The target, an Rv0078-like transcriptional regulator C-terminal domain-containing protein from Nocardia terpenica: MLEMVDEQTMRAIVTRASGAGSPWEAAMTGLNAFLDRCLDPVYQQICFLDGPSALGFVQWWEHGEKHVEGVLTAVLASLREDRSIVTADVDVLGTALYGALTAAALTIARSEDQQAARDTMGRTLIELLEGLRPAVPTRRRR

The starting binder, a nanobody (VHH): QVQLVESGGGLVQAEGSLRLSCLVSGDGFEFMLLGWYRQAPGKQREFVARILMDILPFYADSVRGRFTISKDNSKKTLYLQMGSLQPEDTAVYYCRLYSARGYWGQGTQVTVSS

Predicted starting complex, target first:
């Protein structure tokens, strides 16, 4: 059940993001699709409330990571390539963002007002990504 | 633990075609971001192509239109179909899994003669 829910979630997110007109729009669409999915009671219960105790922390973390890491890294690589962000290592940044998204999902699932938590988490995660934008005018790629 | 094994390199004449394969061991192949890099003698390793989930390919400008990346989930194999090859495509081609742990294959030589 956990694997099927994670697979369905990632396919839906990638499908929505693939229609975007730029890497930045793809990132925003993917983030919003993920956060909207975090409001789904079945997804919350299976993946974030029951998952950790059913698998244990390490196996639960790694299970989610293997479904999400590729998508995060692909988005970040595209953002760096079109100079929307500056970062030394997209693979490591992807791991850090996986942690942030996991914290957001757990926080939303445990909140009394989940919509408010989703909106606050969304704004904060966007601020983090905007902090990676170039401080000077974007340089043209090679 | 992931292992990447490339094959299919060789010597080919200019304007020729070649297909590279990369066999991937490891769980979660369908969701891996996989790609190809190449390194010509005396040059830095450079990006060629990558693919997310079998549906979103990305290409370097120098190969767009000539190369096609794909993968077969049932065979756990990544492919690079290279067409219209030129001597400038001569390099060792590496398979890569995009991961913080940094997985690379050992490489396969492609030599394009004029």
């Amino acid at each position: 059940m956990l694997e099927m829910v994670d697979e369905q979630t990632m396919r839906a997110i990638v499908t929505r993001a693939s229609g975007a007109g730029s890497p930045w729009e793809a990132a925003m669409t993917g983030l919003n699709a993920f956060l909207d999915r975090c409001l789904d009671p079945v997804y919350q219960q299976i993946c974030f409330l029951d998952g950790p105790s059913a698998l244990g922390f390490v196996q639960w973390w790694e299970h989610g990571e293997k479904h999400v890491e590729g998508v995060l890294t692909a988005v970040l690589a595209s953002l760096r390539e079109d100079r929307s962000i500056v970062t030394a290592d997209v693979d490591v940044l992807g791991t850090a963002l996986y942690g942030a998204l996991t914290a957001a999902a757990l926080t939303i699932a445990r909140s009394e007002d989940q919509q408010a938590a989703r909106d606050t988490m969304g704004r904060t995660l966007i601020e983090l990504l905007e902090g990676l934008r170039p401080a000077v005018p974007t340089r043209r790629r090679r | 633990q992931v292992q990447l094994v490339e094959s299919g390199g060789g010597l080919v004449q200019a304007e020729g075609s070649l297909r590279l394969s990369c066999l991937v061991s490891g769980d979660g192949f369908e969701f891996m971001l996989l790609g190809w890099y190449r390194q010509a003698p005396g040059k830095q390793r450079e990006f060629v192509a990558r693919i997310l989930m079998d549906i979103l390919p990305f290409y370097a400008d120098s190969v767009r239109g000539r190369f096609t990346i794909s993968k077969d989930n049932s065979k756990k194999t990544l492919y690079l179909q290279m067409g219209s090859l030129q001597p400038e495509d001569t390099a060792v081609y590496y398979c890569r899994l995009y991961s913080a742990r940094g997985y690379w294959g050992q490489g396969t030589q492609v030599t394009v003669s004029s």

The site is helical, with small or nonpolar target residues (V14, G70, V71, A74) flanked by charges. Binder residues F31 and L33 in CDR1, L52, M53, I55 and L56 in CDR2, and Y98 and A100 in CDR3 supply the packing. Binder D27, E30, R50 and R96 form salt bridges with target K66, R11, E81 and D91, respectively. Numbering is sequential along each chain and follows no antibody scheme.

All structures and binding effects here are computed, not measured.

## Position 56

Scoring of L to Y at position 56 places its predicted binding below that of the starting design, the current lead. The binder's L56 rests on target V14, whereas the mutant has no reliable pose. A larger ring with a polar tip may fit this nonpolar spot poorly.

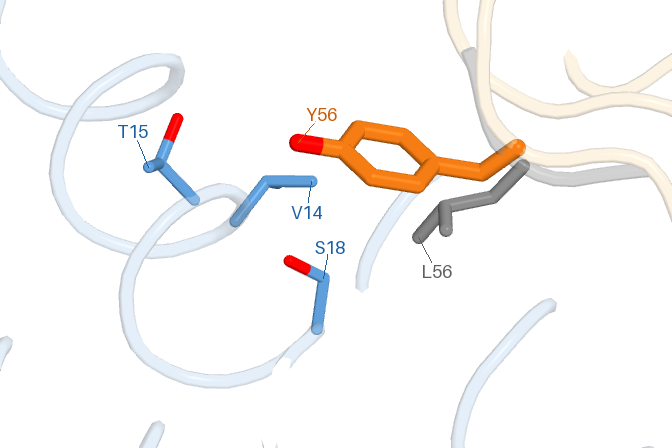
L to Y at position 56 near target V14, T15 and S18, with the old side chain gray, the new one orange and target residues blue. Only one of the repeated predictions is pictured each time, with dashes for its possible hydrogen bonds; the description keeps to bonds found in a majority of the models.

## Position 98

Y to R at position 98: a much worse binder, by prediction. The CDR3 tyrosine lies against target T73, and with arginine the complex cannot be placed with confidence. A flexible, charged chain is probably a poor substitute for the ring's broad face.

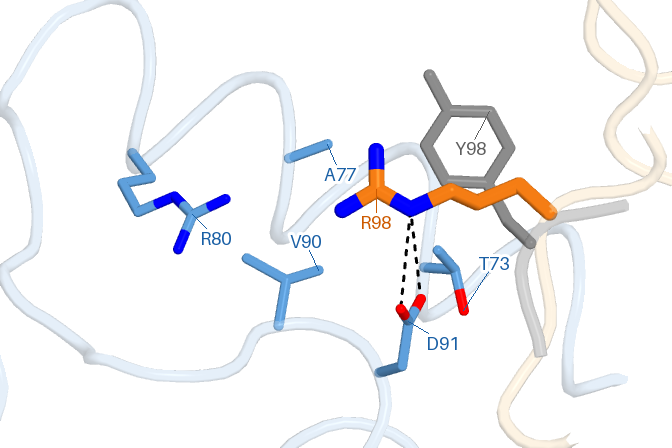
Y to R at position 98, with target T73, A77 and D91.

## Position 31

If F to G at position 31 were made, binding would probably be severely compromised. F31 in CDR1 packs against target E7 and H67, and no dependable pose emerges without it. Glycine removes the side chain and may also loosen the loop.

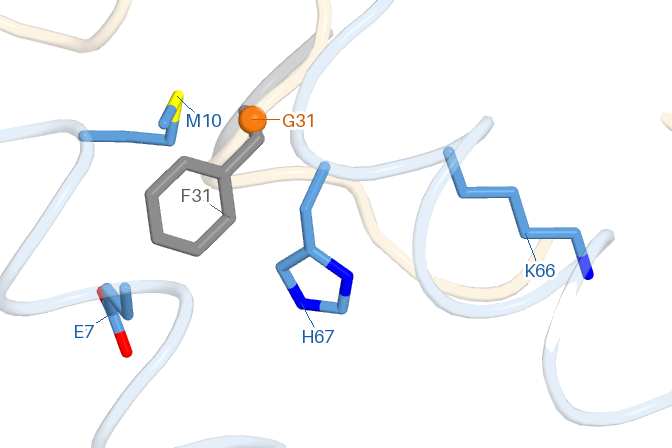
F to G at position 31, with target E7, K66 and H67.

## Position 33

Carrying L to V at position 33, the modelled complex appears far more stable, and this mutant becomes the current lead. Leucine touches target G70, T73 and A74, while valine sits on G70 and V71.

The shorter side chain may let the binder settle differently against the helix, since contacts shift widely. Binder F47, R50 and I55 gain packing on target E81, A74 and R11, respectively. The D27 salt bridge to target K66 goes, as do the contacts of binder F31 with H67 and binder L52 with G70.

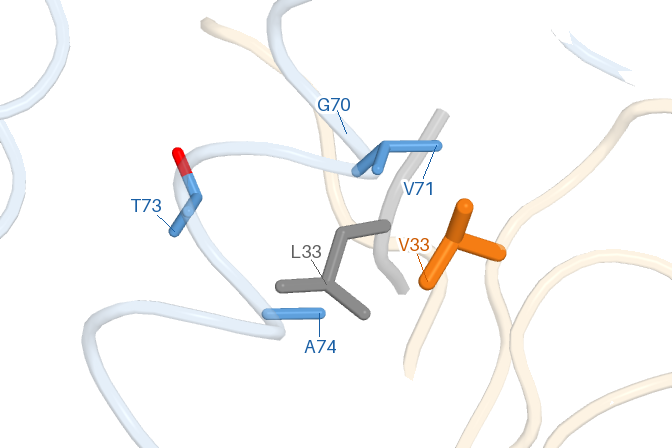
L to V at position 33, with target G70, V71, T73 and A74.

## Position 54

For D to E at position 54, the computed verdict is an equivalent binder. Either acid in CDR2 forms a salt bridge with target R11, so the extra length seems to add nothing. The lead keeps aspartate.

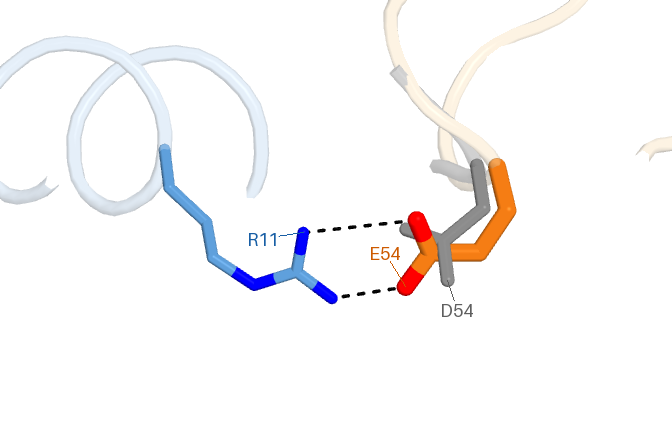
D to E at position 54, with target R11.

## Positions 50 and 58

Scoring of R to I at position 50 with F to R at position 58 puts predicted binding far below the current lead's. Binder R50 lies on target A74 and A77, hydrogen-bonds to S78 and pairs with E81, while binder F58 packs against P23 and S78. The mutant has no trustworthy pose. Isoleucine cannot make those polar bonds and arginine lacks the ring, but the two effects cannot be separated.

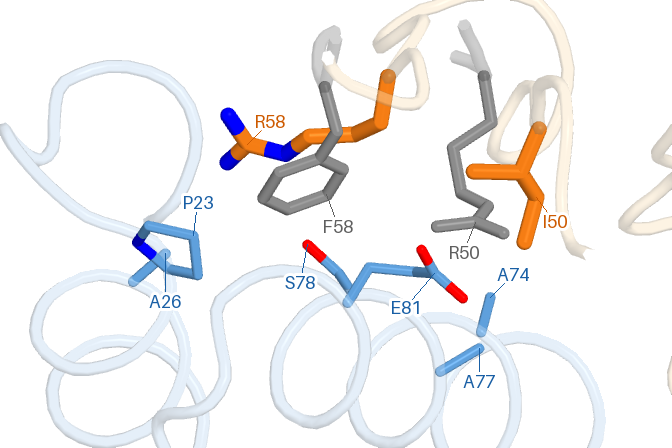
R to I at position 50 and F to R at position 58, with target P23, A74, S78 and E81.

## Positions 55 and 99

I to Q at position 55 with S to T at position 99: a far weaker predicted binder. Binder I55 covers target R11, V14 and T15, but glutamine finds no lasting contact. Binder M53 also leaves V14, and F58 leaves P23. At 99, serine grazes target E69 and threonine grazes E69, T73 and D91. Lost nonpolar packing is the likelier cause, though neither mutation is tested alone.

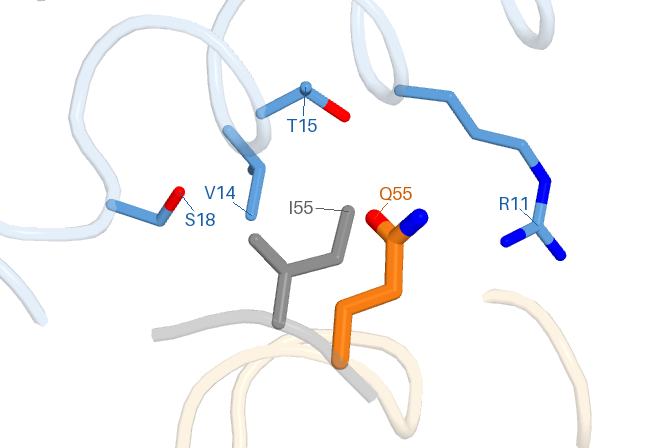
I to Q at position 55, with target R11, V14, T15 and S18.

## Position 28

If G to N at position 28 were made, binding would probably be little changed. The CDR1 glycine has no stable contact, and asparagine only brushes target E3, E7 and H67, apparently too lightly to matter. Glycine stays.

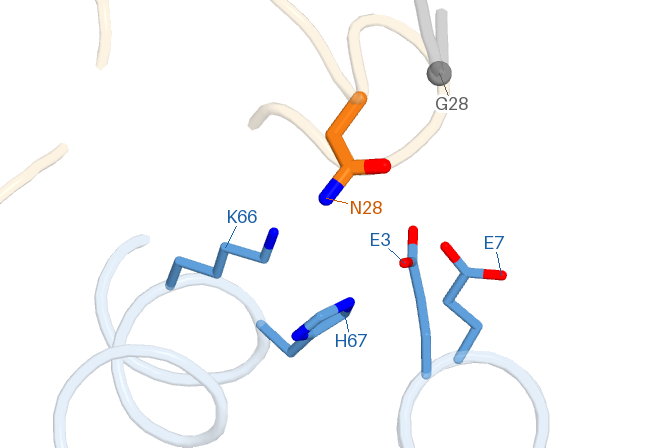
G to N at position 28, with target E3, E7 and H67.

## Positions 53 and 100

Carrying M to L at position 53 and A to F at position 100, the predicted complex appears more stable, and both mutations enter the current lead. Leucine keeps methionine's contacts with target R11 and V14. Phenylalanine retains alanine's backbone hydrogen bond to target E69 and adds packing against target E65, E69, L72, G94, T95 and Y98.

The newly covered surface plausibly outweighs the lost contacts of binder R50 with A74 and F58 with P23, but neither mutation can be credited alone.

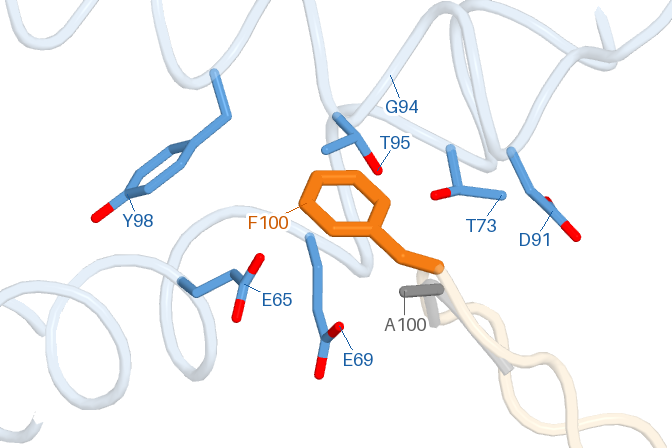
A to F at position 100, with target E65, E69, G94, T95 and Y98, the old binder overlaid on the new pose.

## Positions 98 and 99

For Y to R at position 98 with S to Q at position 99, the computed verdict is an impaired binder. Arginine keeps tyrosine's contact with target A74 and gains a salt bridge to D91, but gives up G70 and T73. Glutamine trades serine's packing on E69 for a glancing touch on G70.

Binder F100 also loses target L72, G94 and T95. The new salt bridge and added packing by binder R50, L56 and F58 seem not to repay these CDR3 losses.

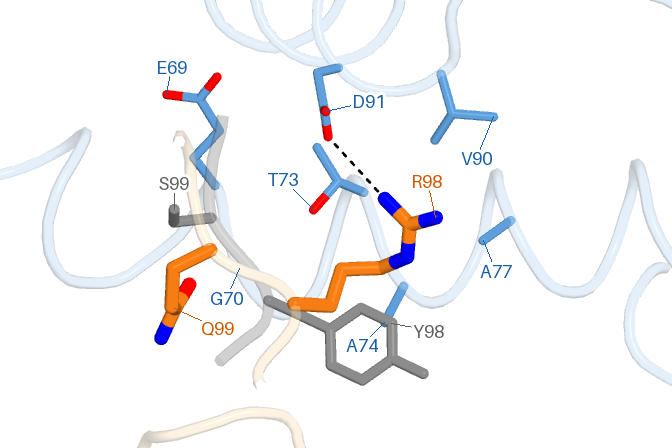
Y to R at position 98 and S to Q at position 99, with target E69, G70, T73 and D91.

## Position 99

Scoring of S to P at position 99 leaves predicted binding about level with the current lead's. Proline extends serine's contact with target E69 to G70 and T73, and binder R50 and L56 gain packing. However, binder Y98 loses T73, and F100 loses packing on E65 and E69. The changes may cancel, and serine is retained.

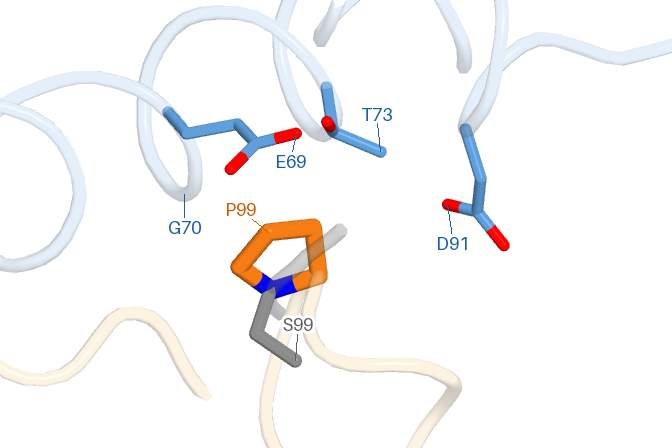
S to P at position 99, with target E69, G70 and T73.

## Positions 98 and 100

Y to T at position 98 with F to D at position 100: a worse binder, as modelled. Threonine keeps only T73 of the tyrosine's target partners. Aspartate forfeits the phenylalanine's packing and backbone hydrogen bond, and brings a negative charge close to target E69. Lost surface and repulsion may both contribute, despite gains that include a salt bridge from binder E30 to target R11.

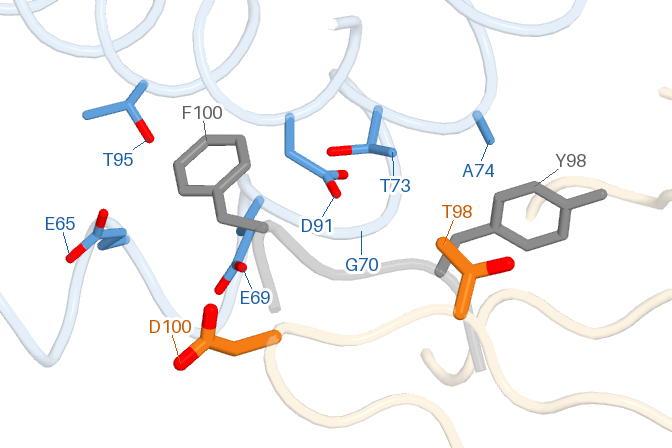
Y to T at position 98 and F to D at position 100, with target E69, G70, T73 and T95.

## Position 54 again

If D to Q at position 54 were made, binding would probably be essentially untouched. Glutamine drops the salt bridge to target R11 and makes no regular contact, while small gains and losses occur elsewhere. The bridge thus seems dispensable, perhaps because water competes for the charges. The lead is unchanged.

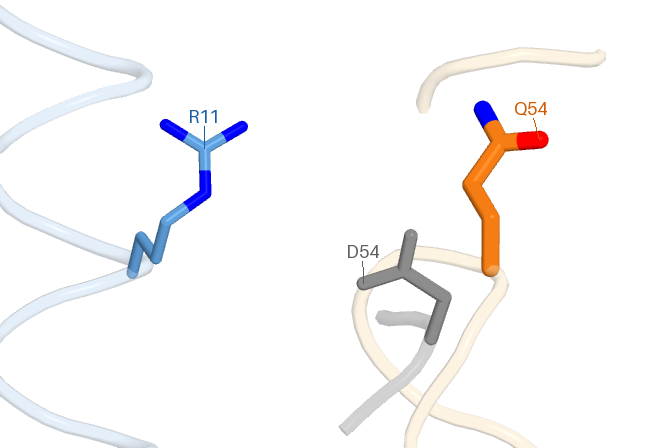
D to Q at position 54, with target R11.

## Position 31 again

Carrying F to R at position 31, the computed complex appears more stable, and this mutant becomes the current lead. Phenylalanine here touches only target E7. Arginine packs against K66 and H67 and hydrogen-bonds to the K66 backbone, which may outweigh both the nearby positive charge of K66 and binder R50's lost hydrogen bond to S78. Together with the glycine result, this suggests that the position needs reach but not necessarily a ring.

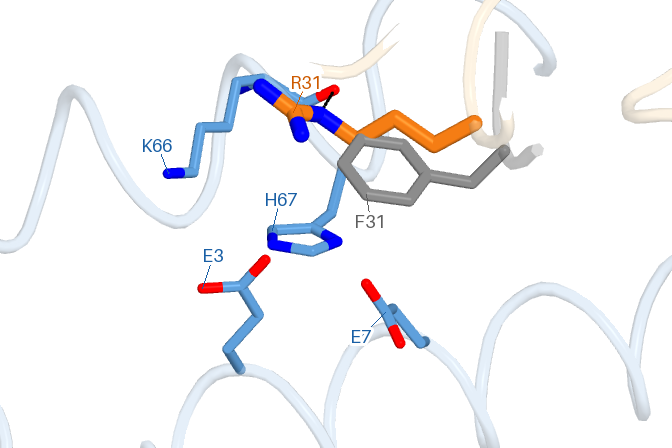
F to R at position 31, with target E7, K66 and H67.

## Position 30

For E to D at position 30, the predicted verdict is an equivalent binder. Neither CDR1 acid holds a contact with the target. Binder Y37 and Y98 gain packing, while D54's salt bridge and I55's contact with target V14 lapse, with no clear net effect. Glutamate remains.

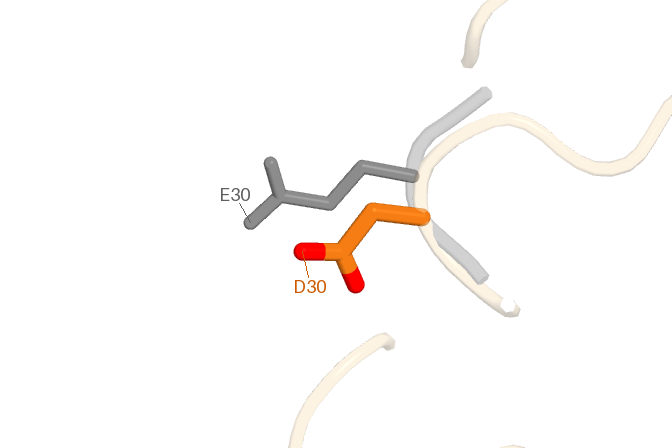
E to D at position 30, with no target residue near enough to draw.

## What the target wants

The best design has R31, V33, L53 and F100, and is predicted to bind far better than the start, with a confidently modelled interface: QVQLVESGGGLVQAEGSLRLSCLVSGDGFERMVLGWYRQAPGKQREFVARILLDILPFYADSVRGRFTISKDNSKKTLYLQMGSLQPEDTAVYYCRLYSFRGYWGQGTQVTVSS

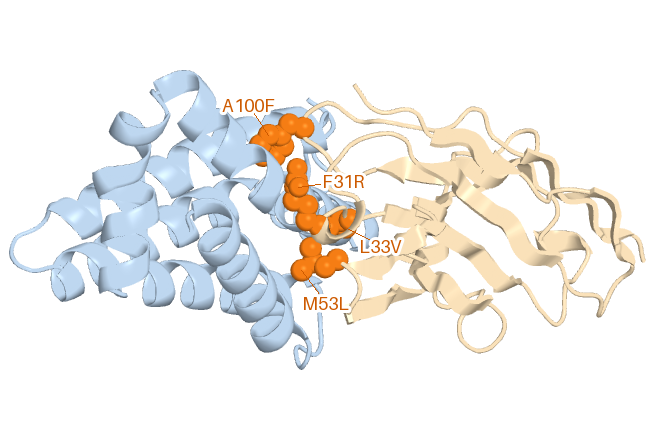
The final complex, with the target pale blue, the binder pale orange and side chains that differ from the start as orange spheres.

The predictions favor a compact valine at binder position 33 against target G70 and V71, and aliphatic side chains at 52, 53, 55 and 56 over target R11 and V14. In CDR3 they favor tyrosine at 98 across G70, T73 and A74, and phenylalanine at 100 between E69 and T95. Position 31 suits a long side chain that can hydrogen-bond to the target's K66 backbone. Binder R50 and R96 pair with target E81 and D91, although neither is tested alone.

Binder positions 28, 30, 54 and 99 tolerate the single mutations tried. The predictions argue against glycine at 31, tyrosine at 56 and arginine at 98. On the weaker evidence of paired mutations, they also discourage removing R50 or F58, a polar residue at 55, a small one at 98 and an acid at 100.